Student: The target is a bacterial dTDP-6-deoxy-L-talose 4-dehydrogenase (NAD+): MPHIALTGATGFIGRHVLAELTARGFDVVAATRGDGTALPQYENVRWVTLDIASAPEQAFERLGMPDTLIHLAWGGLPHYRARHHFETELPAHYSFLRQMVRAGVKSVLVSGTCLEYGLRSGALREDDPTAPVTPYGFAKDALRRQLEFLQRDSGFNLTWARLFFMHGEGQAATSLLPQLQQAVERGDPTFGMSRGDQLRDYLSVAEVARHLVTLALSGKNPGPVNVCSGVPRSVRGLVEQWLSDNDREIALDLGRYPYPDYEPMAFWGARNKLDSVLERQ

The starting design is an 88-residue minibinder: MEDEDYRLKVRKENGELQAVLIVLKENVEKYEKILDKLISDEKVKKVFIKLERFTKEFVEEMEKLVEKLEKKYPGKVDLNLIVEDVKR

A model of the two together, with the target as the first chain:
């Protein structure tokens, strides 16, 4: 049985990763920032208060001396343009991860982001050059590079899991599908959105969690891996499918909001590398 | 651009014109004309053509159309045909 630590365990993705780990029968040391968020109680989970941004002492021991670290914690989201990402988060997270691997962590999974690719359109491959255009994307890409240099001196496996778009229970209320659900439940006459013709890569958060756990426990050293469906969908198509799946209707006020200009009209993750790692499991 | 048969958005990204064409109805001749104009007249460098739930026969017709246009305009455009589901 690996000794597993999970940071970001109360976040949107982290809750589902924790649930998946416990469903597979693993013991987990789960970290939270101690912000008063209710902590789900699982028999095999020990909770620890840990704030990575404050550069906590003895983090390795406090996390139960893990051999496997699933690192999902990151502060300042969804404010992708804030300098906080490279002024505070980047140095703190590198210091934390360096401490962990030097103390004995053998397998590190860190959540990355498709924003590392920047404005590149089409199928995004892990070996494509990165060119982030936001402080968040830059900080994540920089951390990945720092960890790759650290690997030259330290014997650990790295999974840098580049996440695309997700949906599911616990998603922020300001996200597209939660807002759609709220509009339908209120009986709103219309739901305002962009024209919705942009193409994006979506997975359920439960499926993302299953992939992250499998990757973290694979025993492999893949470096960057897209965690993605590999099949782009229009945002309007996603909304219409949600309405159909839930047997609900609402008039769409298309074009009420502009398309985001900080993202390409069409991008998705190439899934070949993910499938290769998953197939050997 | 909206039409009952398709939706089209053209935008300049990273110094190049790119287009997303969402196909809503089976009308290969209309899409040939649209794509031909995008490539030859408007100099679009990359087109993403989305087919969500169409018959296998229509998907094959669109695949043949993409091949035809790639041969007609060698090296001029990157045509990406994206098929999510095939209608049974």
């Amino acid at each position: 049985m690996p000794h597993i630590a999970l940071t970001g365990a109360t976040g949107f993705i982290g809750r589902h990763v924790l649930a998946e780990l416990t469903a597979r029968g693993f013991d987990v040391v789960a970290a939270t920032r101690g912000d008063g968020t209710a902590l789900p109680q699982y028999e095999n989970v020990r909770w620890v208060t840990l704030d990575i941004a404050s550069a906590p002492e003895q983090a390795f021991e406090r996390l139960g001396m893990p051999d496997t670290l699933i690192h999902l914690a990151w502060g300042g989201l969804p404010h992708y343009r804030a300098r906080h990402h490279f002024e505070t988060e980047l140095p703190a997270h590198y210091s934390f991860l360096r401490q962990m691997v030097r103390a004995g962590v053998k397998s590190v999974l860190v959540s990355g982001t498709c924003l590392e690719y920047g404005l590149r359109s089409g199928a995004l491959r892990e070996d494509d050059p990165t060119a982030p255009v936001t402080p968040y994307g830059f900080a994540k890409d920089a951390l990945r590079r720092q960890l790759e240099f650290l690997q030259r001196d330290s014997g650990f496996n790295l999974t840098w899991a580049r996440l695309f778009f997700m949906h599911g229970e616990g998603q922020a209320a300001t996200s597209l599908l939660p807002q759609l659900q709220q509009a339908v439940e209120r009986g709103d006459p219309t739901f305002g959105m962009s024209r919705g013709d942009q193409l994006r890569d979506y997975l359920s958060v439960a499926e993302v969690a299953r992939h992250l756990v499998t990757l973290a426990l694979s025993g492999k050293n893949p470096g960057p891996v897209n965690v993605c469906s590999g099949v782009p969908r229009s945002v309007r198509g996603l909304v219409e499918q949600w309405l159909s799946d839930n047997d609900r209707e609402i008039a769409l006020d298309l074009g009420r909001y502009p398309y985001p200009d900080y993202e390409p009209m069409a991008f998705w993750g190439a899934r070949n590398k993910l499938d290769s790692v998953l197939e050997r499991q | 651009m909206e039409d009952e048969d398709y939706r089209l958005k053209v935008r300049k990204e990273n110094g190049e014109l790119q287009a997303v064409l969402i196909v809503l109805k089976e009308n290969v001749e209309k899409y040939e004309k649209i794509l031909d104009k995008l490539i030859s007249d408007e100099k679009v460098k990359k087109v993403f053509i989305k087919l969500e739930r169409f018959t296998k026969e229509f998907v094959e017709e669109m695949e043949k159309l993409v091949e035809k246009l790639e041969k007609k305009y060698p090296g001029k455009v990157d045509l990406n045909l994206i098929v999510e589901d095939v209608k049974r």

How does it sit on the target?

Tutor: It has no reliable predicted placement. All structures and outcomes here are computed rather than measured, with each effect coming from a comparison of predicted interfaces.

Student: Take E84A, on the binder's fourth strand. Does this variant gain or lose affinity relative to the start?

Tutor: It loses predicted affinity. Neither design settles into a dependable pose, so contacts cannot explain why. The start remains our working design, the one each replacement builds on.

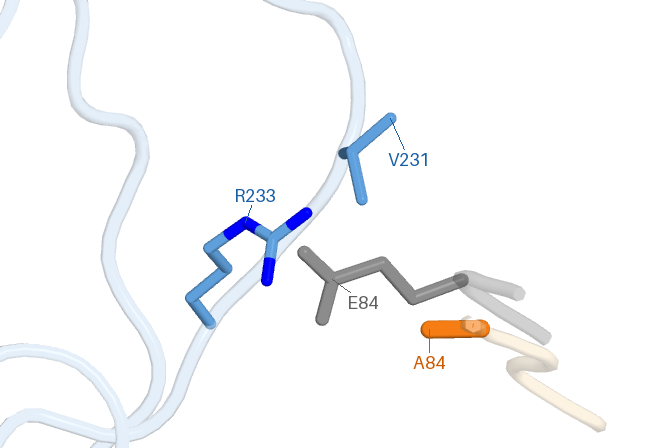
E84A is shown with the old side chain in gray, the new one in orange, and target residues V231 and R233 in blue. In every panel, a dashed line is a polar contact in that particular model; the description keeps to bonds found in a majority of the models.

Student: Is E52Y, on the third strand, a gain or a loss for binding?

Tutor: A predicted loss. With an aromatic ring in place of the acid, the binder's position is still uncertain.

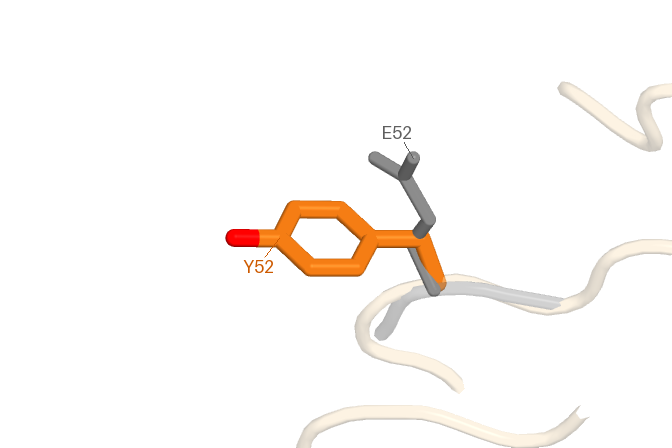
E52Y is shown with the old binder laid onto the new pose and no target residue close enough to draw.

Student: For F48I, on the same strand, is binding stronger or weaker?

Tutor: Weaker, as modelled. Isoleucine keeps the position hydrophobic without the ring, but there is no trustworthy interface to interpret.

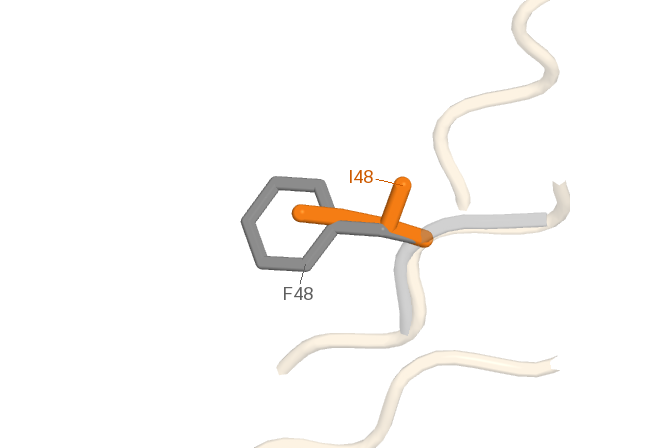
F48I is shown with the old binder overlaid on the new pose and no target residue within drawing range.

Student: Is E84Q, which turns the acid into an amide, an improvement on the working design?

Tutor: No, a predicted step backward. Keeping roughly the shape of glutamate is not enough, and the placement stays unresolved.

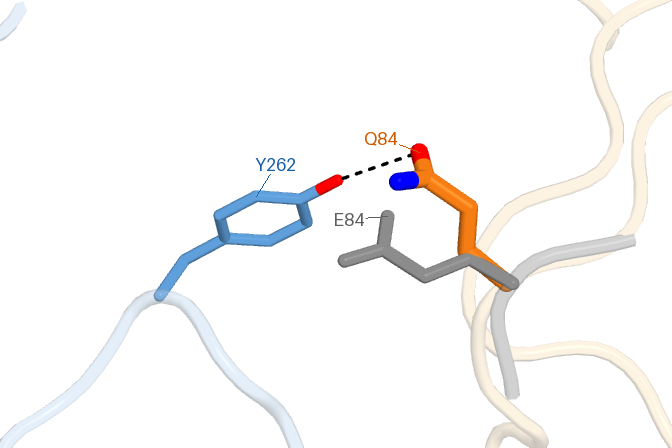
E84Q is shown with target Y262, the old binder laid onto the new pose.

Student: Should I worry that E84Y might wreck binding?

Tutor: Binding is predicted to worsen, again without a settled pose. Alanine, glutamine and tyrosine all remove the negative charge, so that charge may matter here.

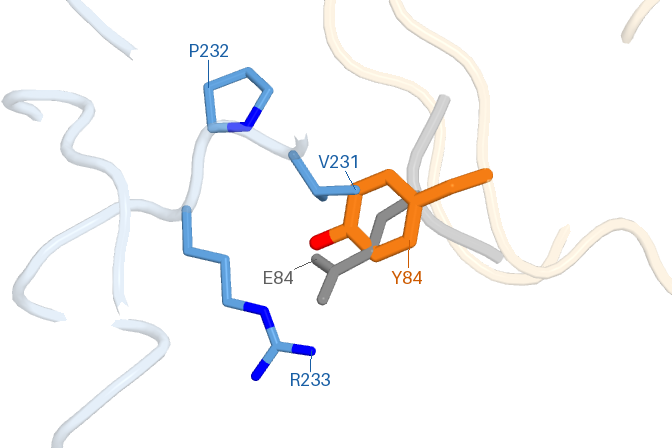
E84Y is shown with target V231, P232 and R233.

Student: Does Q18E, on the second strand, gain or lose affinity?

Tutor: It gains a great deal of predicted affinity and becomes the working design. The binder now has a well-defined pose, in which its E18 hydrogen-bonds to target S121. A carboxylate is a good acceptor for a serine hydroxyl and may help fix the strand in place, although one bond hardly explains so large a change.

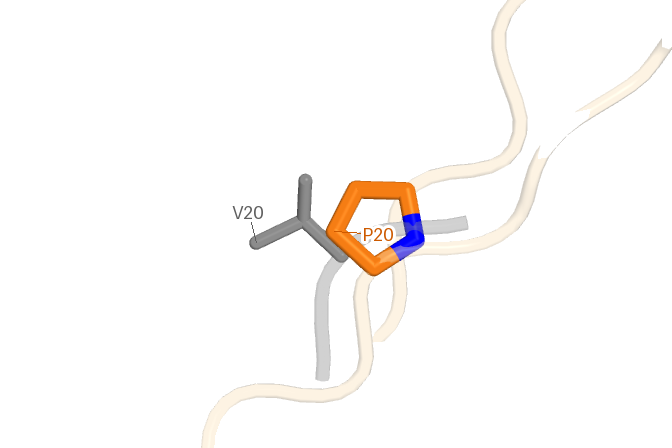
V20P is shown with the old binder laid onto the new pose and no target residue close enough to draw.

Student: Before we build on Q18E, there is V20P, which precedes it and changes the second strand of the starting design. Is that a gain or a loss?

Tutor: A predicted loss against the start, with no reliable pose, so V20 stays. Proline lacks a backbone NH and may disturb strand pairing. Of these two second-strand replacements, only Q18E is carried forward.

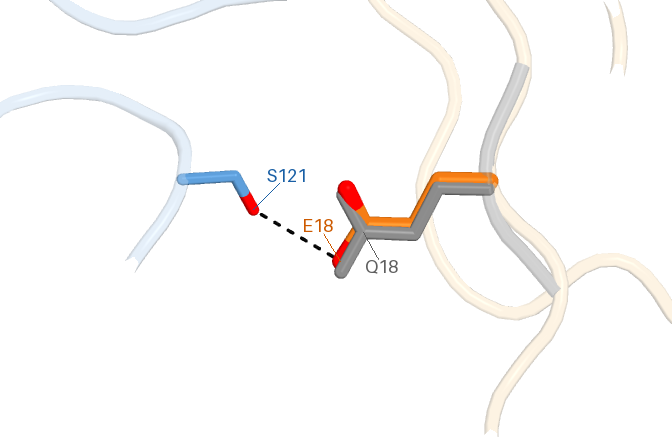
Q18E is shown with target S121.

Student: Binder R7, on the first strand, forms a salt bridge with target D197 and lies against both it and the like-charged R236. Is binding stronger or weaker with R7K?

Tutor: Far weaker in the prediction, and the defined pose disappears. Positive charge alone seems insufficient. Lysine may lack the reach or the broad hydrogen-bonding head that arginine supplies.

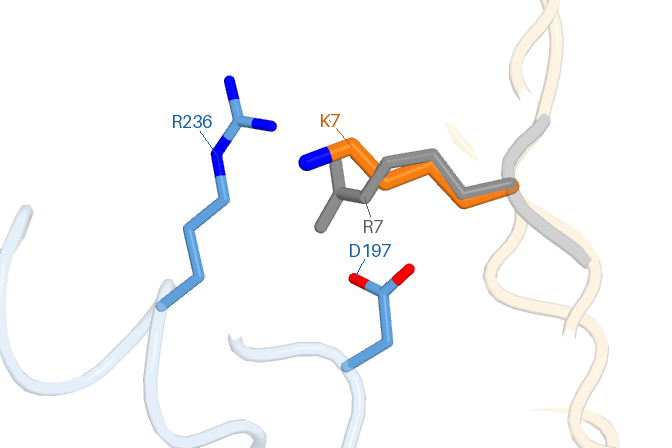
R7K is shown with target D197 and R236, the variant laid onto the earlier design's pose.

Student: Binder E13, also on the first strand, touches target P264 and hydrogen-bonds to the backbone of M265. Is E13L an improvement?

Tutor: Yes, a predicted improvement, and it joins Q18E in the working design. Leucine gives up the hydrogen bond but still rests against P264. A nonpolar side chain probably suits that proline ring, and it costs less to take out of water than a charged one.

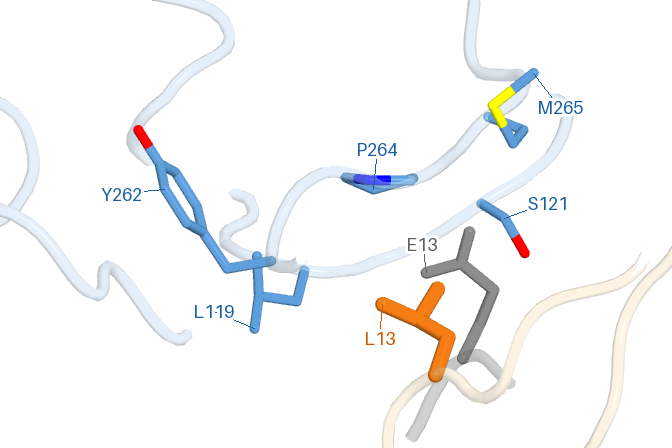
E13L is shown with target L119, S121, Y262, P264 and M265.

Student: On that strand, binder R11 hydrogen-bonds to the target backbone at P260 and E263 and touches D261 and M265. Should I worry about R11Y?

Tutor: No, it is expected to enhance binding, and it is carried forward. Y11 keeps only the M265 contact, while binder V20 loses its own contact with M265. An aromatic ring may pair well with methionine, but the contacts alone do not explain the gain.

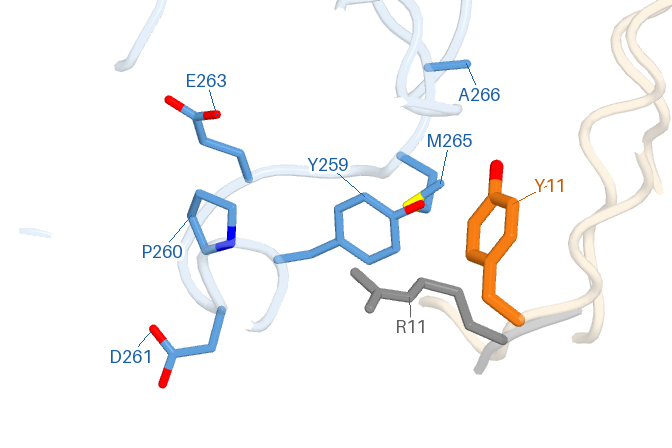
R11Y is shown with target Y259, P260, D261, E263, M265 and A266.

Student: Binder R53, in a loop, hydrogen-bonds to target Q241. Does R53N gain or lose affinity?

Tutor: Neither, by the prediction, so R53 stays. The shorter asparagine makes no consistent contact with the target, which suggests that the bond to Q241 contributes little.

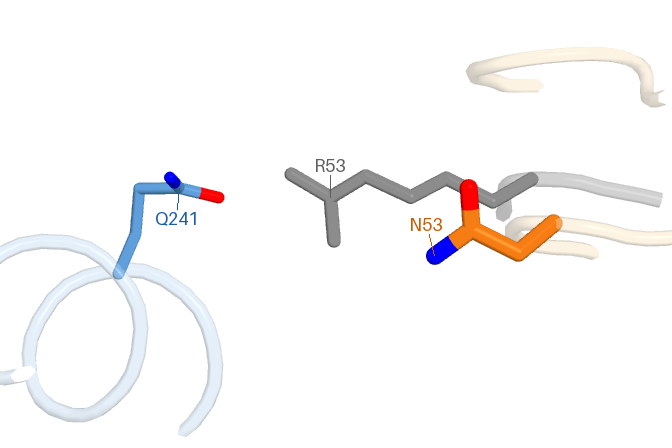
R53N is shown with target Q241.

Student: Binder K50, on the third strand, hydrogen-bonds to the backbone of target P232. Is K50A a gain or a loss?

Tutor: Seemingly a wash in the modelling, and K50 stays. Alanine loses that bond and touches target L199 instead. The new nonpolar contact may offset the loss, or neither may matter much.

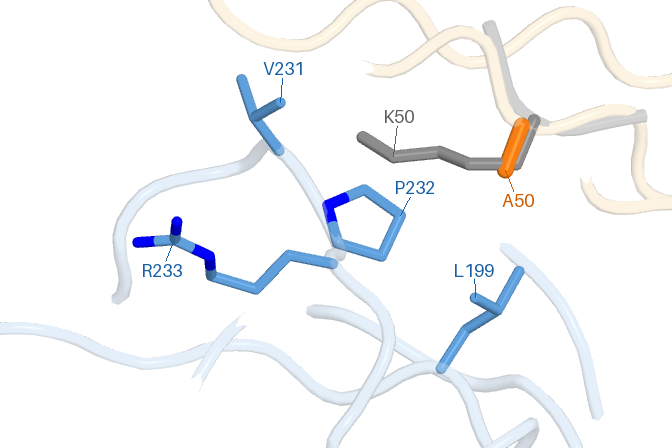
K50A is shown with target L199, V231, P232 and R233.

Student: In the working design, binder F48 nestles against target S121, G122, A266 and W268. Is binding stronger or weaker with F48K?

Tutor: Far weaker, as computed, and the binder no longer has a dependable placement. A flat ring probably suits this surface of small residues and tryptophan, where lysine would bury a charge. The earlier loss with isoleucine fits a preference for the ring, though it comes from a design without a settled pose.

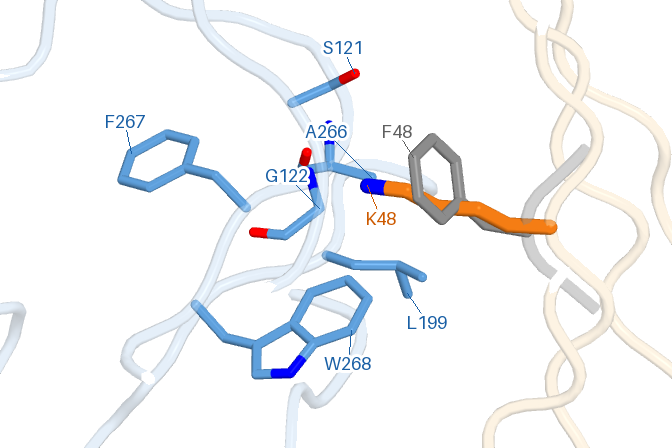
F48K is shown with target S121, G122, L199, A266, F267 and W268, the variant laid onto the earlier design's pose.

Student: Back at binder R7, which pairs with target D197 and sits beside R236, is R7Q an improvement?

Tutor: No, it is predicted to be roughly equal, so R7 stays. Glutamine touches D197 and hydrogen-bonds to target R236 and the backbone of R195. Elsewhere, binder I22 gains contact with target L199, and binder K46 loses its hydrogen bond to target S121. The new bonds and relief from charge repulsion may make up for the missing salt bridge.

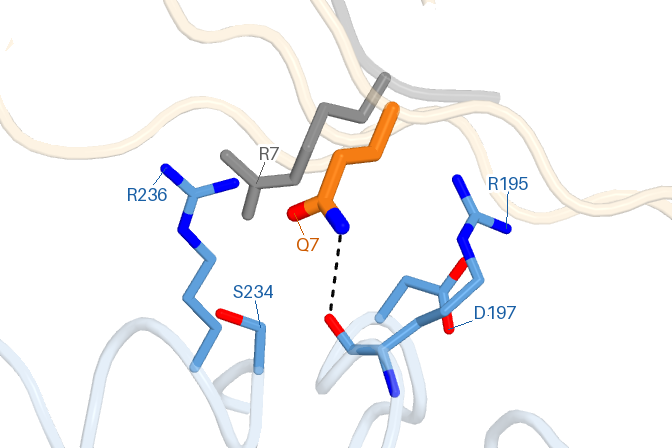
R7Q is shown with target R195, D197, S234 and R236.

Student: Should I worry about R7W, which replaces that same partner of D197 with a large ring?

Tutor: Yes, binding is predicted to worsen. Tryptophan lies against target R195 and R236 but loses D197. Taken with lysine and glutamine, this suggests that the position prefers a branched polar head able to hydrogen-bond in several directions.

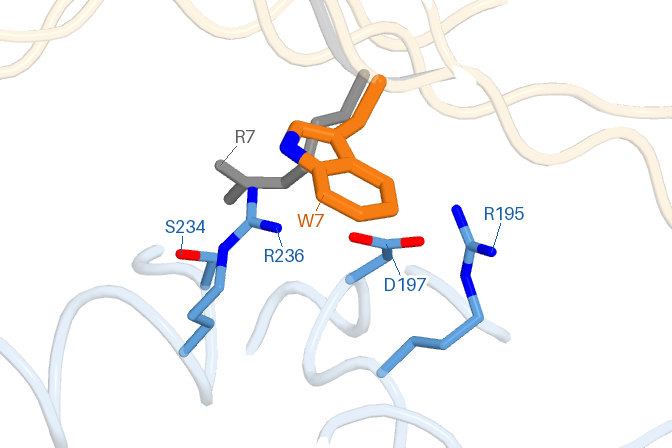
R7W is shown with target R195, D197, S234 and R236.

Student: Which design comes out best overall?

Tutor: R11Y/E13L/Q18E, which has a confidently modelled interface and is predicted to bind far better than the start: MEDEDYRLKVYKLNGELEAVLIVLKENVEKYEKILDKLISDEKVKKVFIKLERFTKEFVEEMEKLVEKLEKKYPGKVDLNLIVEDVKR

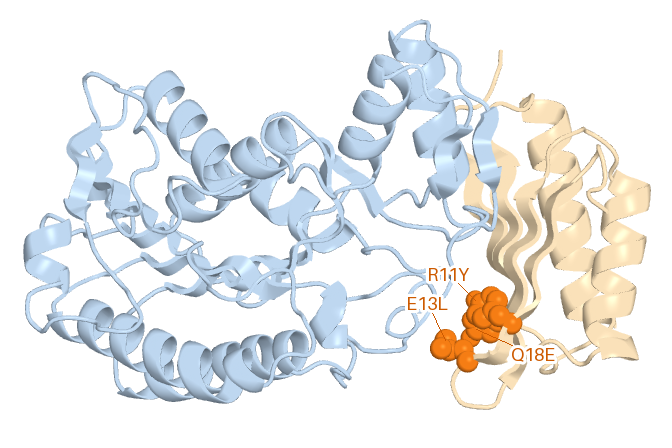
The final complex is shown with the target in pale blue, the binder in pale orange, and the R11Y/E13L/Q18E side chains as orange spheres.

Student: What does this target want from a binder?

Tutor: The predictions favor binder strands laid across a site made mostly of target loops. On the polar side, they favor glutamate at binder position 18 for target S121, the largest gain, and arginine or glutamine at position 7 beside target D197 and R236. Binder E84 also looks worth keeping: it forms a salt bridge with target R233 in the final design, although its replacements all precede a settled pose.

For packing, they favor phenylalanine at binder position 48 against target G122, A266 and W268, leucine at 13 against target L119 and P264, and tyrosine at 11 against target M265. The hydrogen bonds from binder K50 and R53 each appear dispensable.

Within the binder, the predictions argue against lysine or tryptophan at 7, lysine or isoleucine at 48 and, on the less certain evidence of the starting design, proline at 20, tyrosine at 52 or losing the acid at 84.